A tryptophan near the start of the target chain was the most distinctive feature of this site: a broad aromatic surface in a helix, with a proline, a valine and a phenylalanine as close neighbors. The target was a DUF2378 family protein from an Acidobacteriota bacterium, and the sequence shown may be only one of its domains. The binder was a 94-residue minibinder. Structures and outcomes alike were computed, and no experiment has checked whether any change helped or hurt binding.

Target sequence: MPPTGLLSPVDWFASIEVCMANVKGSVLRSRVDFVEKKFGREQLDQVLGSFSKKDRYTLERGLLPAQWYPFALGERLEKAILQVLGEEGRSIFMELGRRSATYNLAGVHKVFVRAGDPHHLLSRAPAIYQLYYDTGSRTYEKTGENSCRLITSNSEAFSDGDCLTVMGWHERAVEMCAGRDVSIQHPRCRARGDAVCEYLISWNLESIEGDT

Starting design: DEDLEEKRERFEEKAEEVAAAVIAYALDNGYSITSIEFRAFTPDDRFWAILRFRVNGKVYYAVMTAPSDFDDDDDDFDLYLDSDGGDLVLIRLN

Computed backbone of the complex, before any changes:
């Protein structure tokens, strides 16, 4: 039986007025962890050096996985990463996305992975999106035996870095479902002024039996 | 010895895993999900995590909870399912 005298779950969702886009703390935490693990503590300190003491404390010590944080904080983190590390943005954020997928799909999201069936995982991307963003929606459309389209729309949470992270995440996710030669294209992008973010994903599942 | 922040973090990571498992269970059984909201709270000396979702037109709440002083090696937290007009039921996930 549930404990007596505790607040009703329904009451916790009442009266929420949100006018700014938010993301889950696990999303921001993945970015902070990536910088530290790939580049080391000194480089993370430099990245965090441009933040106020409050925001630095949040990013460094206060990120709780299931709490909501402003997406704008994540955008500032993206800019700081690029300014300090000096690498091309595509390379950095694609790799961040790939490492995040490796961590997520070996851990909290492993239930979505089915070897040999990338469509199983990709068809669940809309639900996964809703766990991590409080604005917009993502849709999935099967476009072929080994291809699909994802569209993110009506979102106030978009940036070049986030879109590249999404691309890296799904590229790696398909690989973890035994997809090979993964291609992911981003022909429409909210950060480039388009109405939606559109991702076209394709892969191969050909047998290794013919390989000597 | 875990401190309070470390316990909150571990609870919330488990709550993310459980939320994913609940969603996966519904989708694997062919149910349609039309909305999903997931939040965590610490209003008293307890951790709470709540997943609100709609399956085939009916709203459900999956609620996970533990006292804030749960044992350092314990991650088998109480999980309840509630629906409009239904009773809270202690459940276990595969």

The tryptophan was Trp12, flanked by Pro9, Val10 and Phe13. In the starting design it met binder residues Phe41, Pro43, Trp48 and Ile50, all from the strands or a nearby loop. The binder's first helix ran along a different part of the target: the loop from Leu64 to Gln67, then Val108, Phe112 and Arg124. Binder strand 1 lay near the target's Lys24, Trp68 and Leu131. All substitutions below are in the binder, and each mutant was compared with the current lead, which at first was the starting design.

## Mutant 1: E12D + I23K + F41E

In helix 1, Glu12 packed against the target's Pro65, Ala66 and Gln67, and its side chain hydrogen-bonded to Gln67 and to the backbone of Ala66. Ile23, further along the helix, lay against Phe112. Phe41, in strand 1, covered Trp12. The triple mutant was predicted to be strongly damaging, so the lead stayed as it was. The model could not place the new side chains reliably. A likely reason is that I23K and F41E put charges where nonpolar side chains had met aromatic ones.

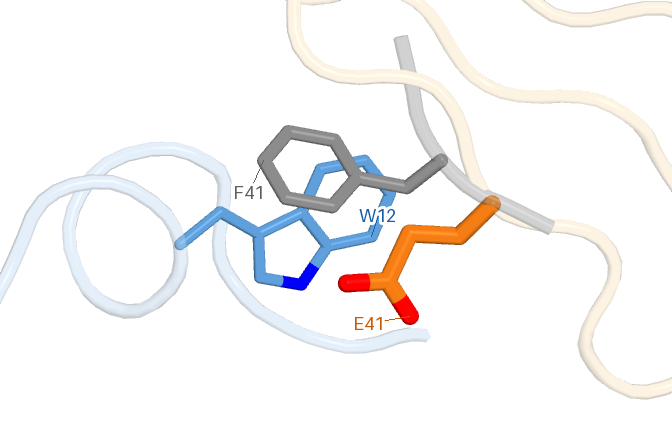
Close-up of F41E laid onto the earlier design's pose, with the old side chain in gray, the new one in orange and the target's Trp12 in blue. In every panel, a dashed line is a polar contact in that particular model; the description keeps to bonds found in a majority of the models.

## Mutant 2: E12N + L51S

Glu12 was changed again, this time to asparagine. Leu51, in strand 2, made only marginal contact with the target's Leu131. Together the substitutions were predicted to be strongly damaging, and neither was kept. Asn12 still hydrogen-bonded to the backbone of Ala66 and touched Leu64, Pro65 and Ala66, but it no longer reached Gln67. Its shorter side chain probably explains that loss. How much L51S added could not be separated.

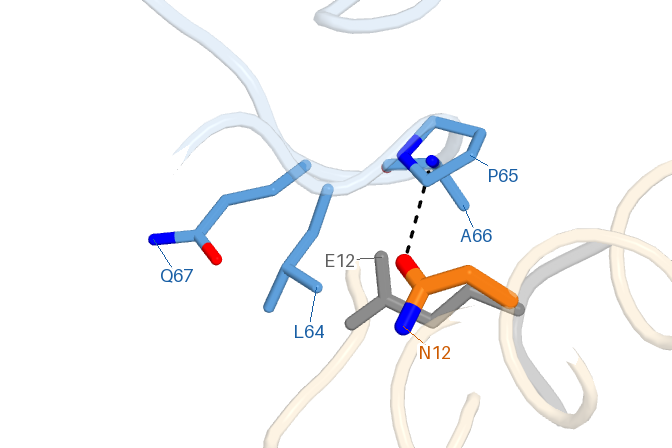
Close-up of E12N, with the target's Leu64, Pro65, Ala66 and Gln67.

## Mutant 3: I23L + L27Q

Both positions were in helix 1. Ile23 packed against the target's Phe112, and Leu27 against Arg124. This pair, too, was predicted to be strongly damaging, and the lead did not change. Neither new side chain had a dependable position, so the contacts could not explain the result. Glutamine's polarity may have suited position 27 poorly, but I23L, a swap between two nonpolar residues of similar size, was not tested alone.

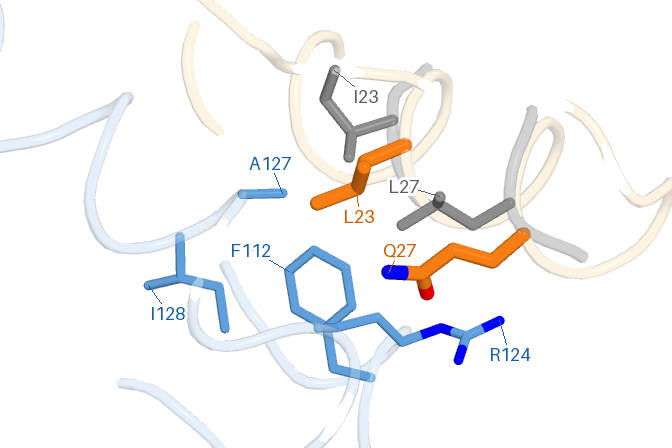
Close-up of I23L and L27Q laid onto the earlier design's pose, with the target's Phe112, Arg124, Ala127 and Ile128.

## Mutant 4: E12D + E37G + F38Y

E12D returned with two neighbors from strand 1. Glu37 packed on the target's Phe13. Phe38 packed on Ala66 and Leu131, while its backbone hydrogen-bonded to Lys24 and Trp68. The prediction was again strongly damaging, and all three substitutions were dropped. No trustworthy contacts emerged at the changed positions. Glycine has no side chain to offer Phe13, which may have contributed, though the three effects could not be told apart.

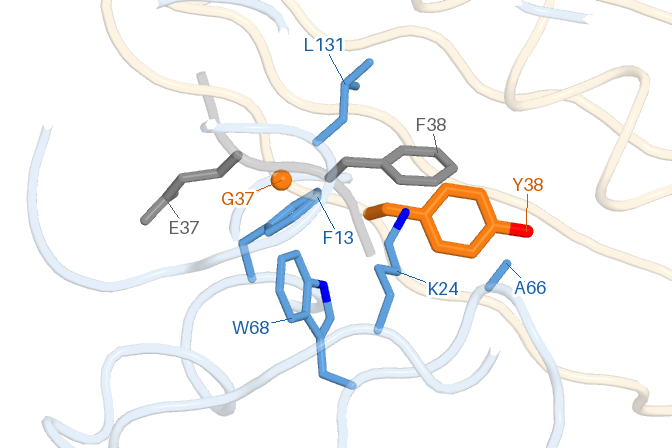
Close-up of F38Y and E37G, with the target's Phe13, Lys24, Ala66, Trp68 and Leu131.

## Mutant 5: S35N + Y61F

Ser35, at the edge of the interface in strand 1, only grazed the target's Gln130. Tyr61, in strand 3, packed on Val10. The double mutant was predicted to be tolerated, with no clear change in binding, so the current lead was retained. Asn35 still only grazed Gln130, and Phe61 held no steady contact with the target. Phenylalanine keeps the aromatic ring and loses only the hydroxyl, which may be why so little changed.

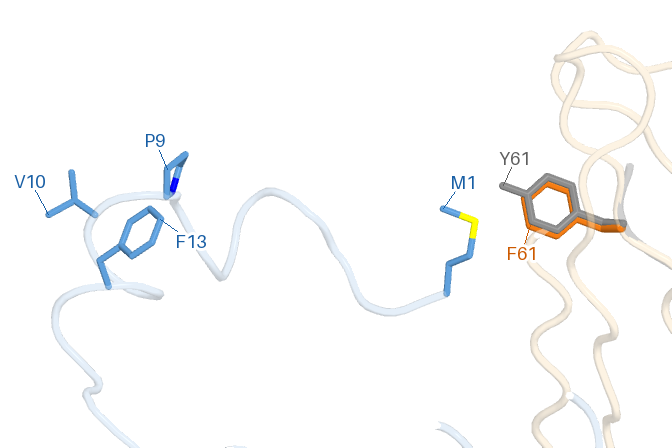
Close-up of Y61F, with the target's Met1, Pro9, Val10 and Phe13.

## Mutant 6: E16K + A20I + I36S

Glu16 hydrogen-bonded to the target's Ser26 and packed on Pro65 and Val108. Ala20, one helical turn on, sat against Phe112. Ile36, in strand 1, packed on Ala127, Gln130 and Leu131, with a backbone hydrogen bond to Gln130. The combination was predicted to be strongly damaging, and nothing was carried forward. The new side chains could not be placed with confidence. One plausible cost was I36S, since a small polar serine offers less nonpolar surface to Ala127 and Leu131.

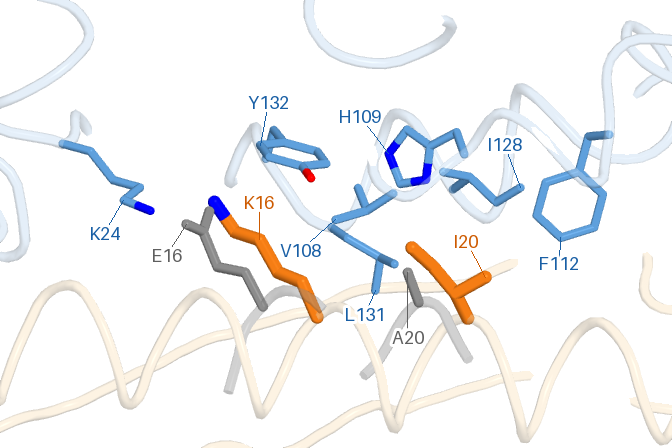
Close-up of A20I and E16K, with the target's Lys24, Val108, His109, Phe112, Ile128, Leu131 and Tyr132.

## Mutant 7: A20T + I36F

The same two positions, Ala20 against Phe112 and Ile36 against Ala127, Gln130 and Leu131, now received threonine and phenylalanine. This mutant was predicted to be strongly damaging, leaving the lead in place. Yet Thr20 gained a hydrogen bond to the target's His109, and Phe36 kept all of Ile36's contacts. Elsewhere, Glu17 lost Val108, Ile23 lost Phe112 and Pro43 lost Trp12. Both new side chains were bulkier, which may have disturbed these neighbors, but the contacts did not fully explain so large a drop.

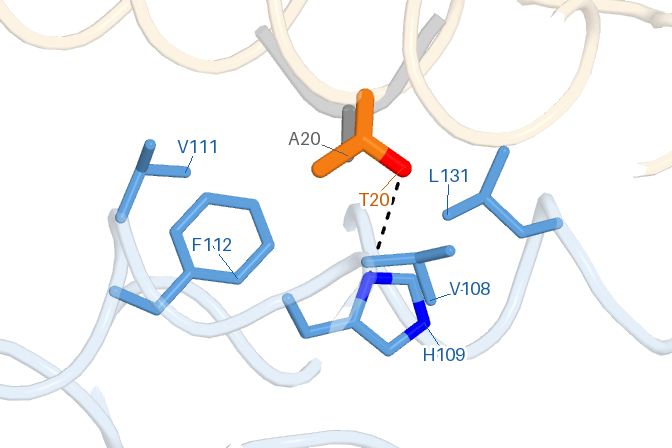
Close-up of A20T, with the target's Val108, His109, Val111, Phe112 and Leu131.

## Mutant 8: E16Q + L27F + Y61V

Glu16 was tested as glutamine, Leu27 (against Arg124) as phenylalanine, and Tyr61 (against Val10) as valine. Overall the trio was predicted to be tolerated, and the current lead was kept. Gln16 retained the hydrogen bond to Ser26 and added one to the backbone of Pro65. Phe27 touched Ala127 as well as Arg124, while Val61 had no steady partner. Glutamine is close to glutamate in size and still polar, which probably helped preserve the contact with Ser26. Pro43 and Trp48 both lost Trp12, so gains and losses may have offset each other.

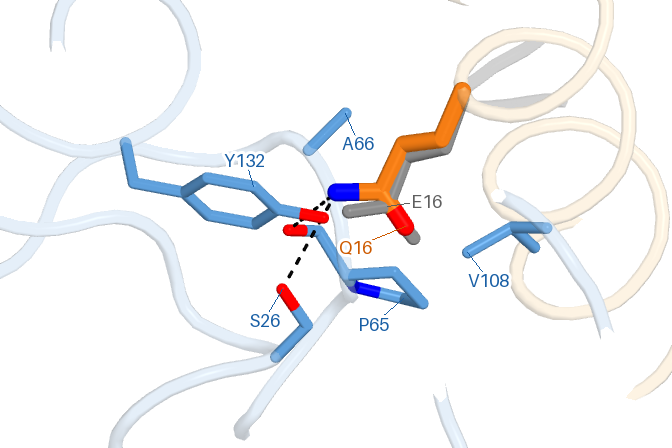
Close-up of E16Q, with the target's Ser26, Pro65, Ala66, Val108 and Tyr132.

## Mutant 9: R8Q + E13I + I50A

Arg8, early in helix 1, packed on the target's Leu64. Glu13 formed a salt bridge with Arg29 and packed on Pro65. Ile50, in strand 2, packed on Pro9, Trp12 and Phe13. The triple mutant was predicted to be advantageous, and all three substitutions entered the current lead. Gln8 still met Leu64, and Ile13 kept Pro65 but gave up the salt bridge. Ala50 let go of Pro9, while Tyr61 gained Pro9 and Val63 gained Trp12. The smaller alanine may have made room for those two, but the direct contacts alone did not account for the improvement or show which substitution mattered.

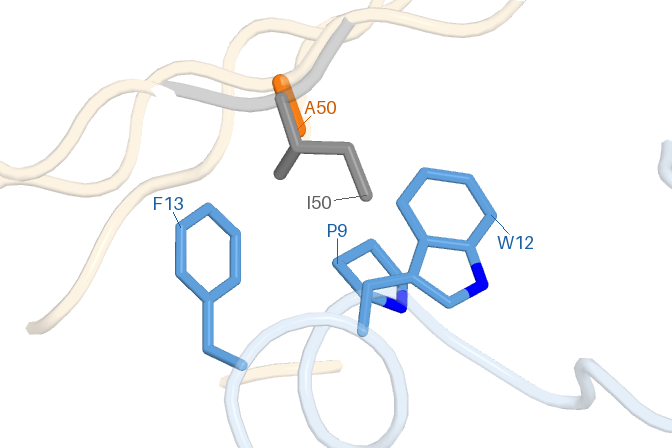
Close-up of I50A, with the target's Pro9, Trp12 and Phe13.

## Mutant 10: E5F + R39E

Glu5, near the start of helix 1, only skimmed the target's Tyr57, Arg61 and Leu64. Arg39, in strand 1, packed on Phe13. The pair was predicted to be advantageous, and both substitutions joined the lead. Phe5 now packed on Arg61, Gly62 and Leu64. Glu39 kept Phe13, added Trp68 and formed a hydrogen bond with it. A large nonpolar ring in place of a glutamate probably suited Leu64 better, although the two substitutions were not separated.

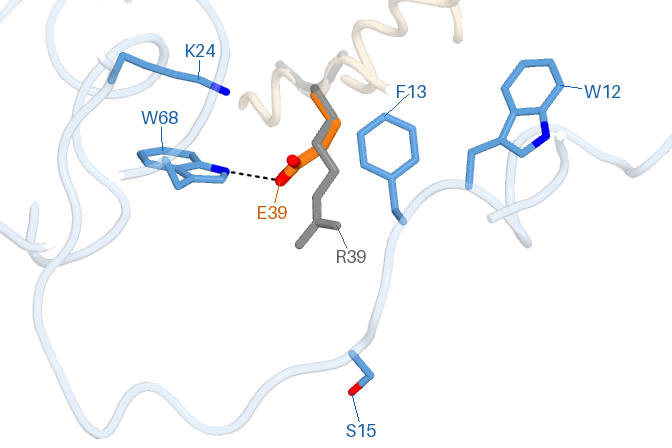
Close-up of R39E, with the target's Trp12, Phe13, Ser15, Lys24 and Trp68.

## Mutant 11: E17K + E39A

Glu17, in helix 1, packed on the target's Val108. The newly introduced Glu39 held Phe13 and Trp68. This mutant was predicted to be damaging, though less severely than the worst earlier ones, and the lead was unchanged. Lys17 still packed on Val108, but Ala39 made only fleeting contacts and had no hydrogen bond to Trp68. Alanine's small, nonpolar side chain could not replace that bond, a likely part of the cost. The charge reversal at position 17 may also have mattered.

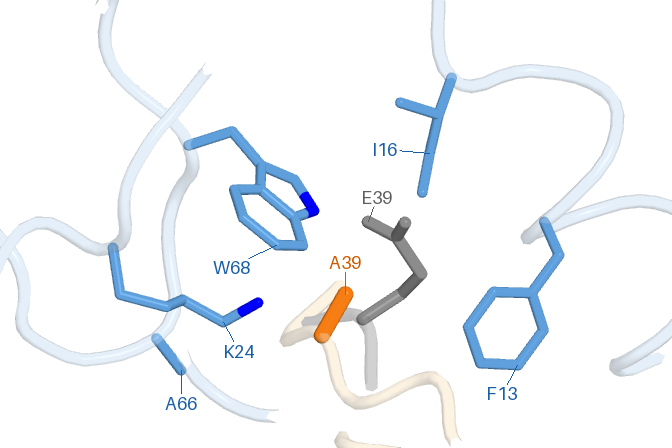
Close-up of E39A, with the target's Phe13, Ile16, Lys24, Ala66 and Trp68.

## Mutant 12: E16F + V63I

In the current lead, Glu16 hydrogen-bonded to the target's Ser26 and Tyr132 and packed on Val108 and Tyr132. Val63, in strand 3, packed on Trp12. The double mutant was predicted to be tolerated, neither better nor worse, and was not adopted. Phe16 spread over Lys24, Pro65, Ala66, Val108 and Tyr132, and Ile63 reached Pro9 as well as Trp12. Broader nonpolar contact probably compensated for the lost hydrogen bonds.

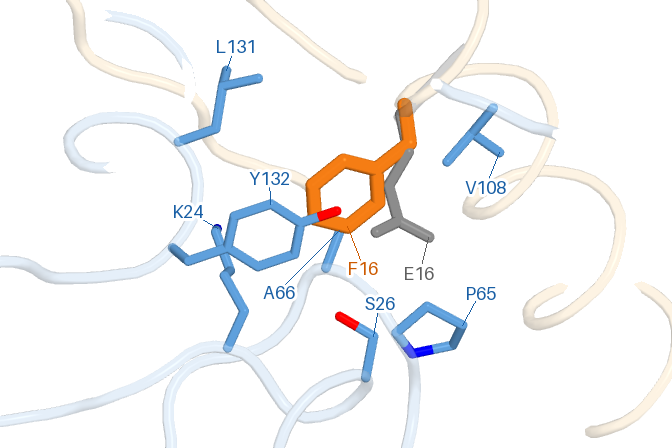
Close-up of E16F, with the target's Lys24, Ser26, Pro65, Ala66, Val108, Leu131 and Tyr132.

## Mutant 13: E16F + A20S + V63I

This mutant repeated the previous pair and added A20S, at the alanine facing Phe112. It, too, was predicted to be tolerated, and the lead stood. Ser20 kept Phe112 and hydrogen-bonded to His109 and to the backbone of Val108. Because the other two substitutions were the same as before, A20S itself appeared close to neutral in that setting. Serine is only slightly larger than alanine, which may be why it fitted.

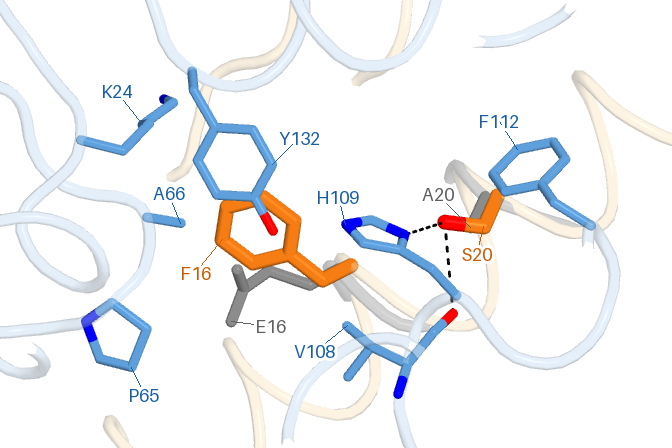
Close-up of E16F and A20S, with the target's Lys24, Pro65, Ala66, Val108, His109, Phe112 and Tyr132.

## Mutant 14: E16D + A20R + E39D

Three contact positions changed at once: Glu16 (Ser26, Val108 and Tyr132), Ala20 (Phe112) and Glu39 (Phe13 and Trp68). The result was predicted to be strongly damaging, so none was kept. Arg20 touched Val108, His109, Phe112 and Leu131, and Asp39 gained a salt bridge with Lys24 while still hydrogen-bonding to Trp68. Asp16, however, kept only Val108. Its shorter side chain probably cost the hydrogen bonds, without the broad packing that Phe16 had offered in exchange.

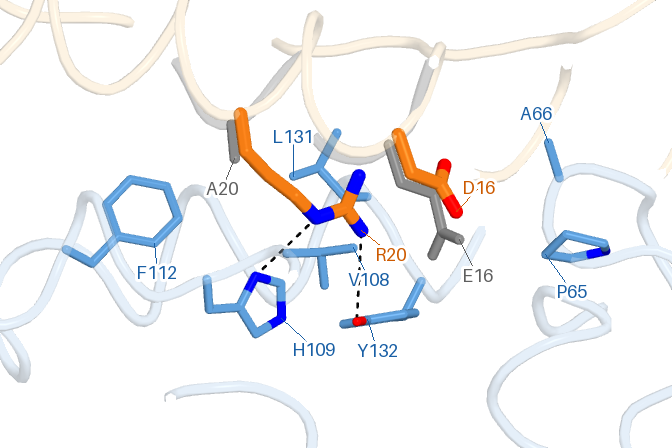
Close-up of A20R and E16D, with the target's Pro65, Ala66, Val108, His109, Phe112, Leu131 and Tyr132.

## Mutant 15: E12F + L27M + F41V

Glu12 still held Pro65, Ala66 and Gln67, Leu27 met Arg124, and Phe41 covered Trp12. Replacing all three was predicted to be damaging, and the lead was retained. Phe12 packed on Leu64, Pro65, Ala66 and Gln67 but lost both side-chain hydrogen bonds, which phenylalanine cannot make. Met27 and Val41 kept their predecessors' partners. The loss at position 12 was therefore a reasonable suspect, though not an isolated one.

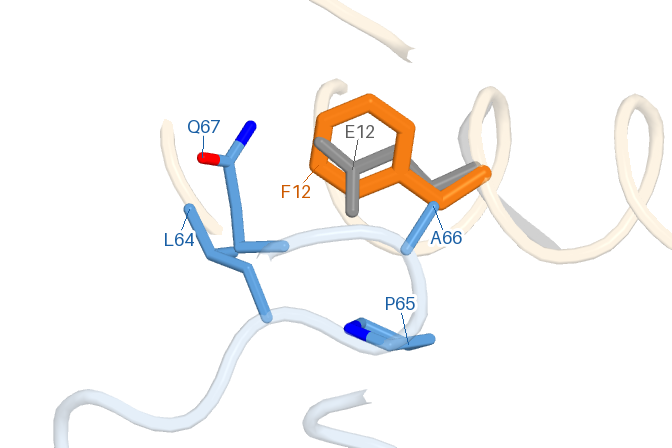
Close-up of E12F, with the target's Leu64, Pro65, Ala66 and Gln67.

## Final design

The best design was the lead set by mutant 10, carrying E5F + R8Q + E13I + R39E + I50A. It was predicted to bind better than the starting design.

Final design: DEDLFEKQERFEIKAEEVAAAVIAYALDNGYSITSIEFEAFTPDDRFWAALRFRVNGKVYYAVMTAPSDFDDDDDDFDLYLDSDGGDLVLIRLN

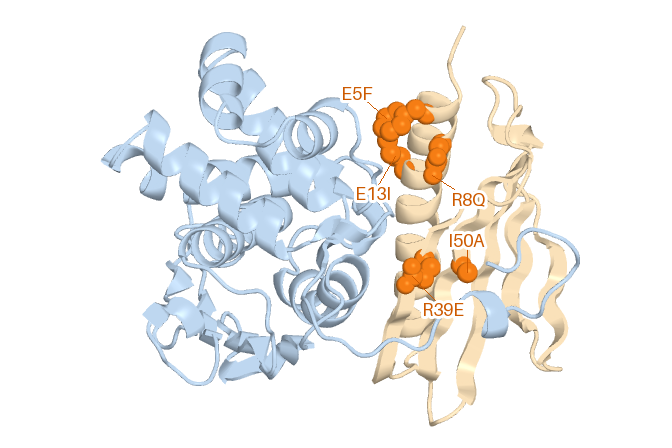
The whole final complex, with the target in pale blue, the binder in pale orange and the side chains that differ from the start as orange spheres.

## What this target wants from a binder

The predictions favored a helix with glutamate at position 12, where it could hydrogen-bond to the target's Gln67 and the backbone of Ala66. Aspartate, asparagine and phenylalanine there all appeared in damaging mutants, always with other changes. Position 16 was more flexible: glutamate, glutamine and phenylalanine were compatible with good predictions, while lysine and aspartate appeared only in damaging combinations.

Facing Phe112, position 20 favored a small residue, alanine or serine; isoleucine, threonine and arginine all came with large predicted losses. Isoleucine remained the safest choice at positions 23 and 36, though no replacement was tested alone. At position 27, leucine and phenylalanine looked acceptable, and glutamine looked doubtful.

Near Trp12, the predictions favored an aromatic residue at position 41 and advised against a charge there. Glutamate at position 39 suited Trp68, and phenylalanine at position 5 suited the surface around Leu64, but these two arrived together. Positions 61 and 63 accepted modest nonpolar changes. Above all, extra contacts did not guarantee a better prediction, so bulky additions beside Phe112 deserved caution.